# An antibody Fv against a DUF3718 protein

We start with an antibody Fv resting on helices and loops of a DUF3718 domain-containing protein from Thalassotalea, possibly just one domain of that protein.

Here is the target: MKNIIISASIIVLSLTFAPQSNASSIAQSLCEFVNVDNKVRLRSFLKANKLKVRNVFNSTSCNGQNLLEFAAQRNATETGTMIIRKLSKTIVKNNLAVLSSTSLSSVAEQRVNG

And here is the starting design: VH: QVKLVESGGGVVQPGRSLRLSCEASGFTIKDKFIHWVRQAPGKGLEWVAVISGDGSYEYYADSVKGRFTISRDNSKNTVFMQMDSLRAEDTAVYYCHRRHFSDNNIIAYWGQGTLVTVSS VL: DIQMTQSPSTLSASVGDRVTITCRASQFIYGNLAWYQQKPGKAPKLLIYKADTLASGVPSRFSGSGSETHFTLTISSLQPDDVATYYCQENYRFPMTFGQGTKVEIK

Structure prediction before any mutation:
Amino acid sequence: MKNIIISASIIVLSLTFAPQSNASSIAQSLCEFVNVDNKVRLRSFLKANKLKVRNVFNSTSCNGQNLLEFAAQRNATETGTMIIRKLSKTIVKNNLAVLSSTSLSSVAEQRVNG
Amino acid sequence: QVKLVESGGGVVQPGRSLRLSCEASGFTIKDKFIHWVRQAPGKGLEWVAVISGDGSYEYYADSVKGRFTISRDNSKNTVFMQMDSLRAEDTAVYYCHRRHFSDNNIIAYWGQGTLVTVSS
Amino acid sequence: DIQMTQSPSTLSASVGDRVTITCRASQFIYGNLAWYQQKPGKAPKLLIYKADTLASGVPSRFSGSGSETHFTLTISSLQPDDVATYYCQENYRFPMTFGQGTKVEIK
């Protein structure tokens, strides 16, 4: 998908009323669930759309930040923990700096080691 | 009252070793990342090293890698830095430092520093 | 490693002046930047984190901006208590690199 829907028009929550089958819509949803730290909605959304966090991580940007950076900014304990446990050790390790001063620091270090 | 207190600084000749300590009070360092930052006299701040909460992850600036070793003893609420093969350019005040994120705010804790002087 | 280039090195201004200090990162750091104030003989004090967020207890005359590689710290009306050296630091990757510092003085 693509990439095709590049435009910032994604803003529009009005797009949430129409089927928007795309990276912009998926990223906006993931960012919102992390923003409000809603683990139940995050899990349900991933299942309903047959998505795995590790497969969408590189294509998801939240205000110019990746999902771990955004979770750190929001101190999103519940959704951040879920995301950390599903990402590769390498991705978590590369983001330890931003996670290290947050409630996510312990789960991040466990993921990197375990 | 949250405090970080560094100790172990002193005057040593090049090639020798020192061990710095950073003792925390008012909070437990368990599960907390602790950093060392140094400042040469009249110079800017330089990040040196970090250790993770259980000690399983460590990272060092290139300027000290292979010579300095950070460690922790959570039962003593203390982080250490073993400094081997000291050089004149390691002369600095050494701070231990922690950042704490809560309720969308960051609080930075710094010790008052301990001076290490490496000279002939 | 990320290099942080800070300017000017020294800045002299009058009480009440607006002061601007800049910091440039060698790569995108996505707003992961802090500003510290340091007075002689003291440990640094956090002023700004996440590029634009004022730390608790810091006067509102301080503000920060930037989001990619170009960042600024502004003091809207310089006060005698603001005489200090100011440092930017990226908090994006280890090592968490500091800028070289800006010494602010009053004429």
């Amino acid at each position: 998908m693509k990439n095709i829907i590049i435009s910032a028009s994604i803003i529009v929550l009005s797009l949430t009323f129409a089927p928007q089958s795309n990276a912009s819509s998926i990223a906006q949803s993931l960012c919102e669930f992390v923003n409000v730290d809603n683990k139940v909605r995050l899990r349900s959304f991933l299942k309903a759309n047959k998505l795995k966090v590790r497969n969408v991580f590189n294509s998801t940007s939240c205000n110019g930040q990746n999902l771990l950076e955004f979770a750190a900014q929001r101190n999103a304990t519940e959704t951040g923990t879920m995301i950390i446990r599903k990402l590769s050790k390498t991705i978590v390790k590369n983001n330890l700096a931003v996670l290290s001063s947050t409630s996510l620091s312990s789960v991040a270090e466990q993921r990197v080691n375990g | 009252q949250v405090k970080l207190v560094e100790s172990g600084g002193g005057v040593v000749q090049p090639g020798r070793s020192l061990r710095l300590s950073c003792e925390a009070s008012g909070f437990t360092i368990k599960d907390k990342f602790i950093h060392w930052v140094r400042q040469a006299p009249g110079k800017g701040l330089e990040w040196v090293a970090v250790i993770s909460g259980d000690g399983s992850y460590e990272y060092y600036a290139d300027s000290v890698k292979g010579r300095f070793t950070i460690s922790r003893d959570n039962s003593k609420n203390t982080v250490f830095m073993q400094m081997d093969s000291l050089r004149a350019e390691d002369t600095a005040v050494y701070y231990c430092h922690r950042r704490h994120f809560s309720d969308n705010n960051i609080i930075a804790y710094w010790g008052q520093g301990t001076l290490v002087t490496v000279s002939s | 490693d990320i290099q942080m280039t800070q300017s000017p090195s020294t800045l002299s201004a009058s009480v009440g002046d607006r002061v601007t200090i800049t910091c440039r990162a060698s790569q995108f750091i996505y707003g992961n930047l802090a500003w510290y104030q340091q007075k002689p003989g003291k440990a640094p004090k956090l002023l700004i984190y996440k590029a634009d967020t004022l730390a608790s207890g810091v006067p509102s005359r301080f503000s920060g901006s930037g989001s990619e590689t170009h960042f600024t710290l502004t003091i809207s009306s310089l006060q005698p208590d603001d005489v200090a050296t100011y440092y930017c630091q990226e908090n994006y990757r280890f090592p968490m690199t500091f800028g070289q510092g800006t010494k602010v003085e009053i004429k």

Numbering runs sequentially along each chain. Binder residues carry a VH or VL label, and unlabelled ones are the target's.

CDR-H2 gathers around Glu109, while CDR-H3 lies along the loop holding Ser101. CDR-L3 meets Glu69 and the hydrophobic pair Leu96 and Ala97, and the other light-chain loops reach Gly64 and Gln73. Every structure and outcome you will see is a model's prediction, untested by experiment. Each step is compared with the parent, the best design so far.

## The third loops of VH and VL

Step 1 pairs VH F101E with VL Y92L. VH Phe101 packs on Asn75 and Thr102 and shares a backbone hydrogen bond with Ser101; VL Tyr92 hydrogen-bonds to Glu69. The pair is expected to improve binding, and gives us a new parent. The glutamate keeps only the backbone bond, the leucine packs on Glu69, and VL Tyr30 gains a bond to Gly64's backbone. Neither ring seems essential, though we cannot divide the credit.

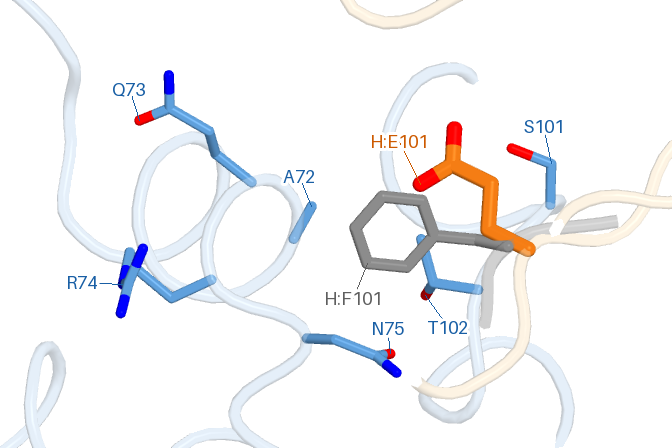
VH F101E near the target's Asn75, Ser101 and Thr102, with the old side chain gray, the new one orange and target residues blue. Only one of the repeated predictions is pictured each time, with dashes for its possible hydrogen bonds; the text follows the consensus of the predictions, so the two can differ.

Step 2 combines VH N104G, at a position with no steady contact, and VL R93L, where the arginine forms a salt bridge with Glu69. Computed against the parent, the outcome is strongly negative for binding. The leucine only grazes Asn94 and Ala97. Losing the charge pair may hurt, but glycine could also loosen CDR-H3.

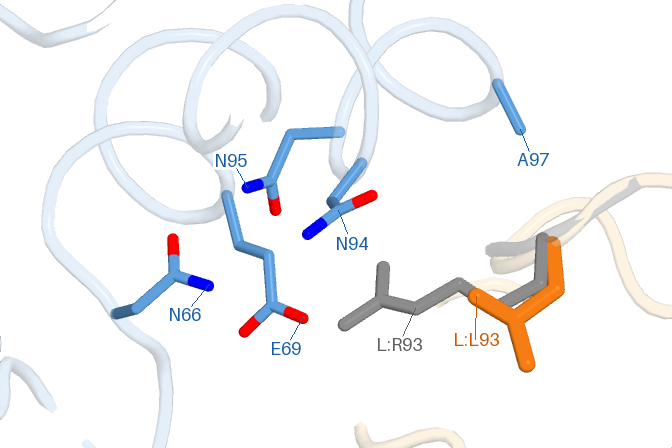
VL R93L near the target's Glu69, Asn94 and Ala97.

In step 3 we have VH H100L and VL F94Y. The histidine packs on Thr102, the phenylalanine on Leu96 and Ala97. Afterwards the interface is plausibly far less stable. The leucine loses Thr102, while the tyrosine keeps its packing and adds a hydrogen bond to Ser100. Either swap could be responsible.

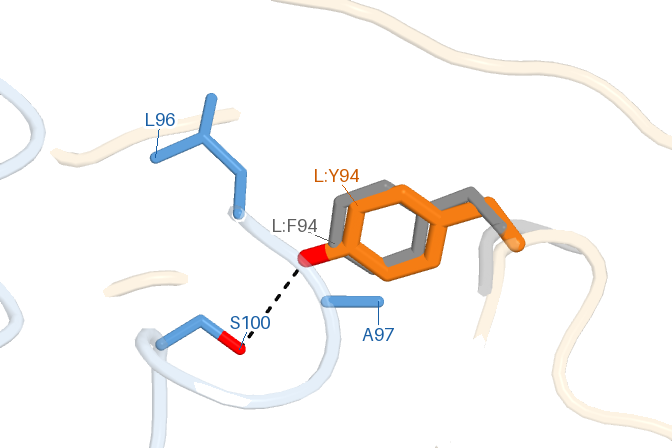
VL F94Y beside the target's Leu96, Ala97 and Ser100.

## CDR-H2 and the light-chain contacts

Step 4 brings VH D54A, Y57F and I106L. VH Asp54 bonds to Glu109 through its backbone, placing like charges close together. VH Tyr57 packs on Lys93 and Leu96, and VH Ile106 has no steady contact. Carrying these swaps, the Fv is probably a stronger binder, and it becomes the parent. Alanine keeps the backbone bond, phenylalanine keeps the packing, and leucine brushes Ser101. VH Gly55 and VH Ser56 now bond to Glu109 too. Relief of charge repulsion is a likely reason, though no swap is isolated.

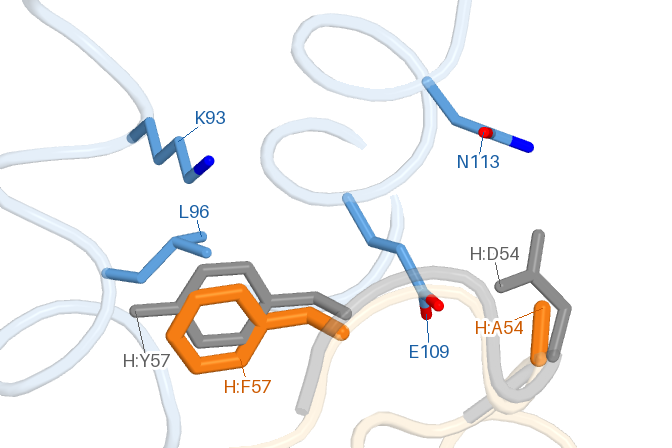
VH Y57F and D54A with the target's Lys93, Leu96, Glu109 and Asn113.

Step 5 changes the binder by VL Y30W and VL F94Y. VL Tyr30 packs on Gly64 and Gln65 and bonds to the Gly64 backbone; VL Phe94 rests on Leu96 and Ala97. What follows, in the prediction, is impaired binding. Tryptophan keeps the packing but drops the bond, and the new tyrosine again reaches Ser100. The lost bond may contribute.

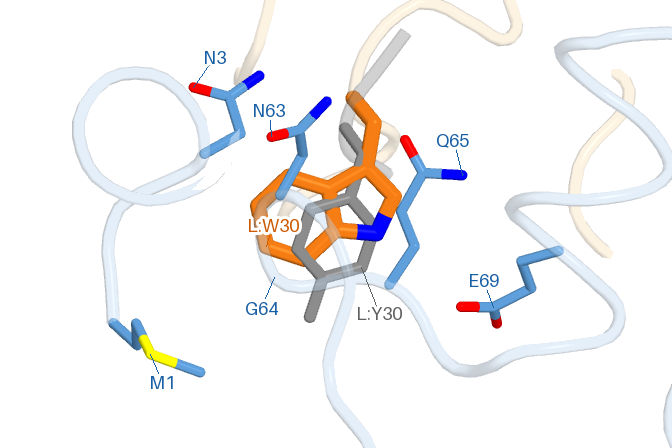
VL Y30W near the target's Asn63, Gly64 and Gln65.

Step 6 is a single swap, VL M96F, where methionine packs on Ala97. It is expected to improve binding, and we carry it forward. Phenylalanine also sits on Ala97, while VH Phe33 picks up Leu96 as VL Phe94 lets it go. A rigid ring may fill the space over this small hydrophobic residue better than a flexible chain.

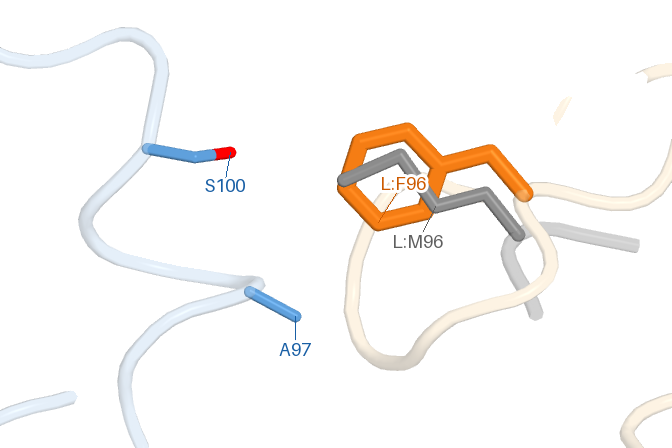
VL M96F beside the target's Ala97 and Ser100.

Step 7 combines VH D31Q, VL R93K and VL F94N. In this parent, VH Asp31 only skims Ser105 and Ser106, VL Arg93 brushes Ala97, and VL Phe94 packs on Ala97. The computed outcome is strongly negative for binding. The model cannot place the Fv reliably, so we have no new contacts to read. Replacing a hydrophobic ring with polar asparagine is one suspect.

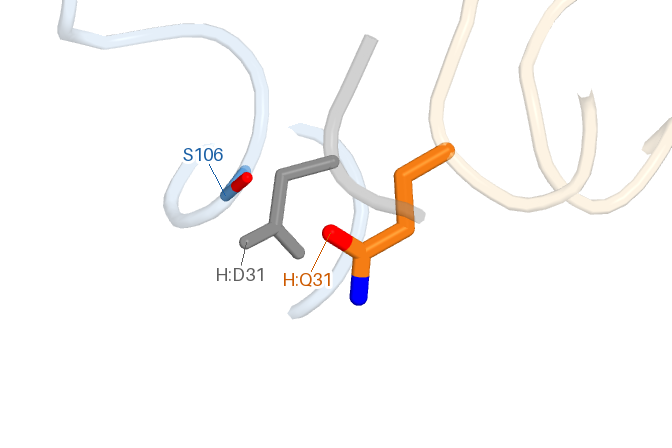
VH D31Q near the target's Ser106.

Step 8 is VH F57T, at a ring that packs on Leu96. The interface is plausibly about as stable as before, and the parent stays. Threonine still packs on Leu96, suggesting that a small side chain with some nonpolar surface is enough here.

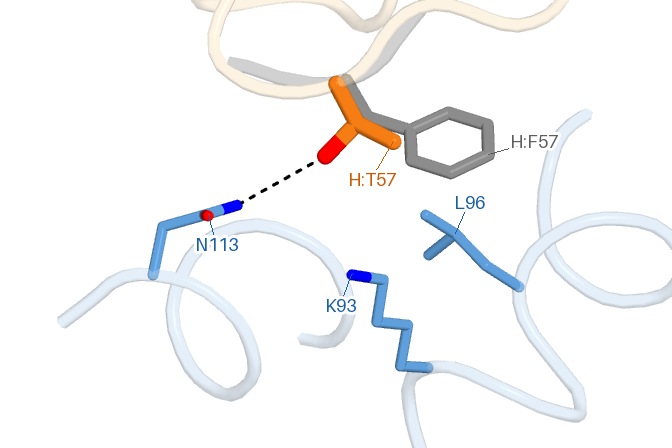
VH F57T with the target's Lys93, Leu96 and Asn113.

Step 9 is VL K50Q. The lysine packs on Gln73 and hydrogen-bonds to its backbone. With this swap, the Fv is probably a weaker binder than the parent. Glutamine keeps the bond but loses the packing, and VH Glu101 loses its hold on Asn75 and Ser101. The lysine's length or charge may help seat both loops.

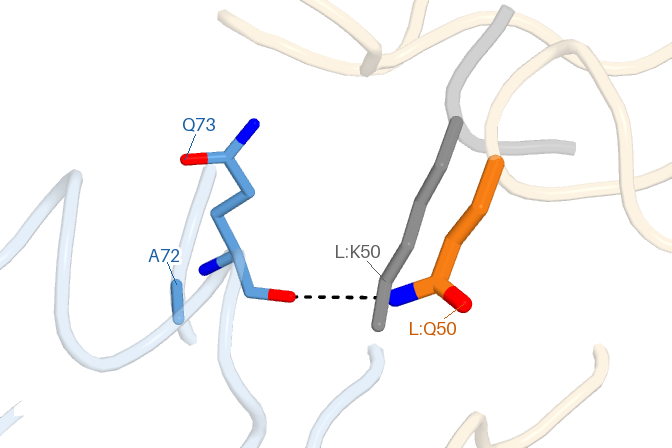
VL K50Q beside the target's Ala72 and Gln73.

Step 10 changes the binder by VH H100L and VL N32I. The histidine now lightly touches the stretch from Ser101 to Ser105, and the asparagine grazes Gln65 and Val98. A large impairment of binding is predicted to follow. Isoleucine gains packing on Val98, while leucine skims only Ser101 and Thr102. These contacts do little to explain so large a drop.

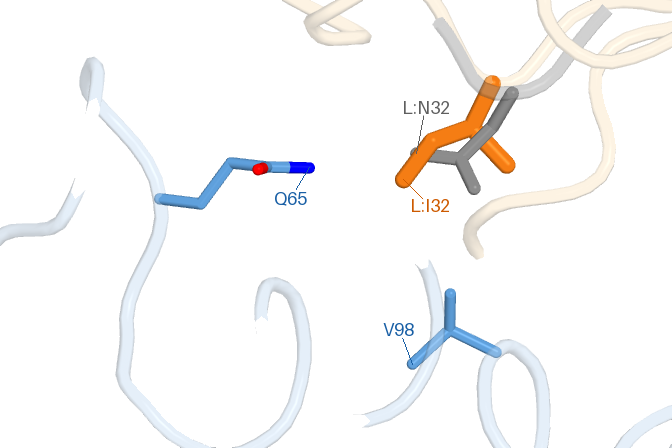
VL N32I near the target's Gln65 and Val98.

## Around Glu109 and Ala97

Step 11 is VH S52Y, at a serine that packs on Glu109 and hydrogen-bonds to it. The swap is expected to weaken binding greatly. Tyrosine still packs there, but the serine's bond disappears, along with backbone bonds from VH Gly53, VH Ala54 and VH Ser56. The ring probably crowds the carboxylate out of the loop that cradles it.

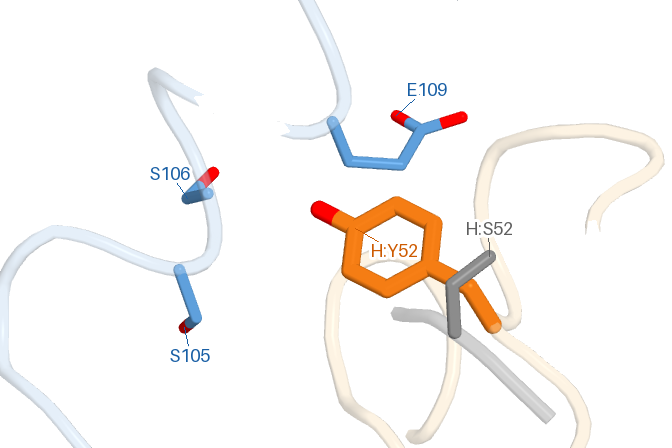
VH S52Y with the target's Ser105, Ser106 and Glu109.

Step 12 introduces VH S56D and VH E101D. The serine bonds to Glu109 and Asn113; the glutamate packs on Asn75 and pairs backbones with Ser101. Against the parent, the computed outcome is strongly negative for binding. VH Asp56 still bonds to Asn113, but trades its Glu109 bonds for a like-charge encounter. The shorter VH Asp101 loses both of the glutamate's contacts. Both changes plausibly cost something.

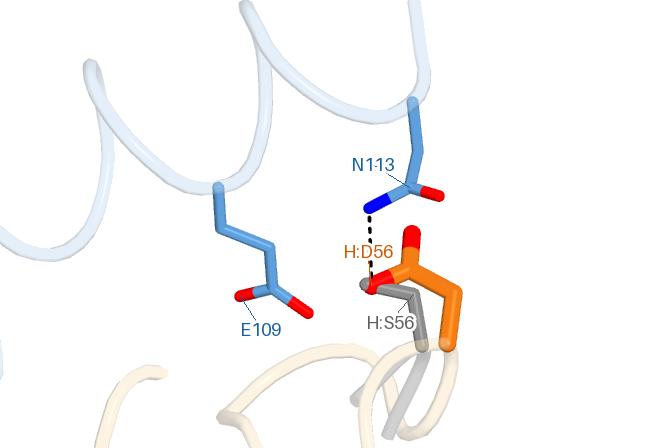
VH S56D beside the target's Glu109 and Asn113.

Step 13 pairs VH G55Y with VH F57D. The glycine's backbone bonds to Glu109, and the phenylalanine lies on Leu96. The resulting interface is plausibly less stable. Tyrosine keeps the bond and adds packing on Glu109, Gln110 and Asn113. Aspartate bonds to Asn113 but leaves Leu96 and sits near Glu109, which loses its bonds to VH Ser56. Repulsion may again be involved.

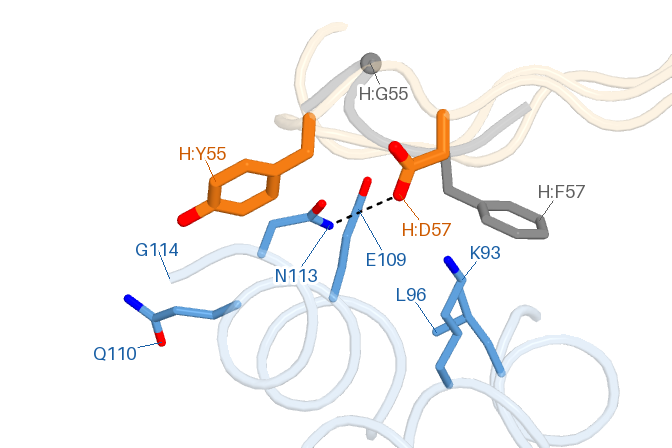
VH G55Y and F57D with the target's Leu96, Glu109, Gln110 and Asn113.

Step 14 takes that same glycine, with VH G55S, and the ring on Ala97, with VL F96Y. Carrying both, the Fv is probably a weaker binder. Serine loses the backbone bond to Glu109. Tyrosine adds bonds to Ser100 and the Ala97 backbone, while VH Phe33 loses Leu96. The turn may prefer glycine, or the hydroxyl may disturb the hydrophobic packing.

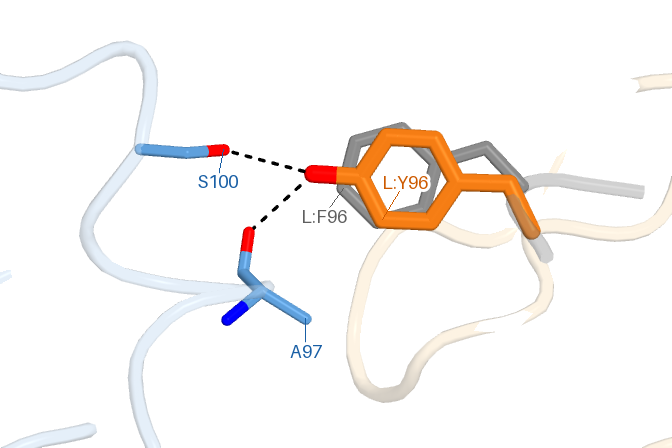
VL F96Y beside the target's Ala97 and Ser100.

Step 15 changes the binder by VL F94Y alone, at the other ring packing on Ala97. The predicted consequence is severely impaired binding. Tyrosine keeps that contact and bonds to Ser100, while VH Ser52 loses its packing on Glu109. Perhaps the bond fails to repay stripping water from the hydroxyl. This swap may therefore account for much of the loss in steps 3 and 5.

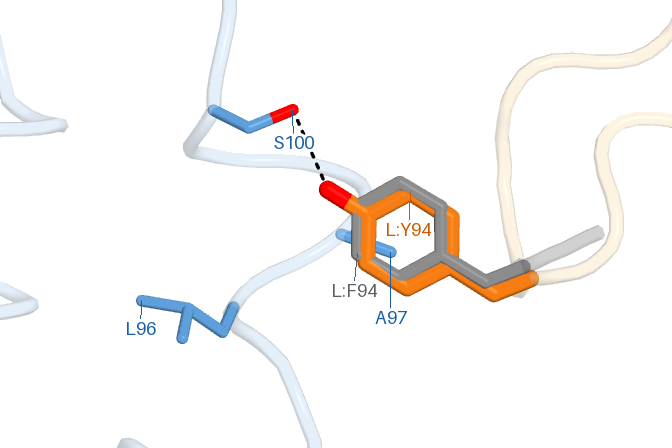
VL F94Y with the target's Leu96, Ala97 and Ser100.

Step 16 combines VH F33W and VH S102D. The phenylalanine packs on Leu96, Ser100 and Ser105, and the serine grazes Asn75. The pair is expected to weaken binding. Tryptophan keeps the same partners and aspartate packs on Asn75, but VH Glu101 loses Asn75 and Ser101. The larger ring or the neighbouring negative charges may displace CDR-H3.

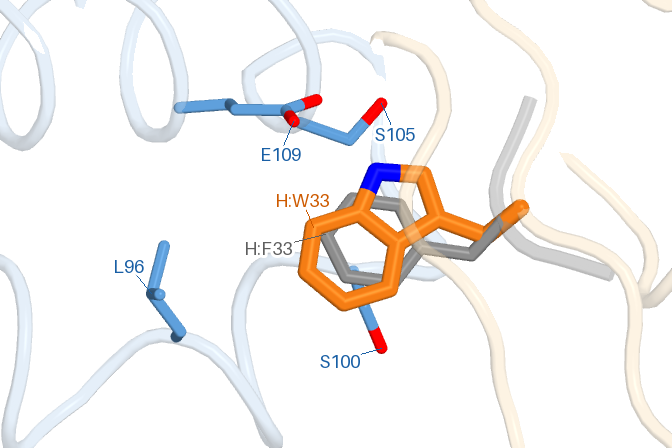
VH F33W with the target's Leu96, Ser100, Ser105 and Glu109.

## The whole interface

The best design is the one from step 6, carrying VH D54A, Y57F, F101E and I106L with VL Y92L and M96F. It is predicted to bind far better than the start, with a confidently modelled interface.

Here is its sequence: VH: QVKLVESGGGVVQPGRSLRLSCEASGFTIKDKFIHWVRQAPGKGLEWVAVISGAGSFEYYADSVKGRFTISRDNSKNTVFMQMDSLRAEDTAVYYCHRRHESDNNLIAYWGQGTLVTVSS VL: DIQMTQSPSTLSASVGDRVTITCRASQFIYGNLAWYQQKPGKAPKLLIYKADTLASGVPSRFSGSGSETHFTLTISSLQPDDVATYYCQENLRFPFTFGQGTKVEIK

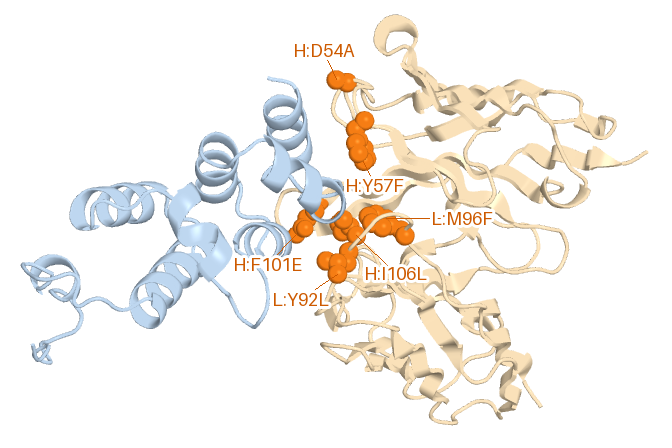
The final complex, with the target pale blue, the binder pale orange and side chains that differ from the start as orange spheres.

So what does this target want? Around Glu109, the predictions favor small, uncharged residues from VH 52 to 56, offering backbone amides and serine hydroxyls. Over Leu96 and Ala97, they favor phenylalanine at VH 33, VL 94 and VL 96, while VH 57 accepts phenylalanine or threonine.

At the edges, the favored design has VH Glu101 pairing backbones with Ser101, VL Tyr30 bonding to Gly64, VL Lys50 on Gln73, and VL Leu92 on Glu69 and Val98. VH His100 and VL Arg93 seem worth keeping, though neither is tested alone.

The predictions argue against acids near Glu109, bulk at VH 52, and a hydroxyl on the VL 94 ring, even when that hydroxyl finds a hydrogen-bond partner.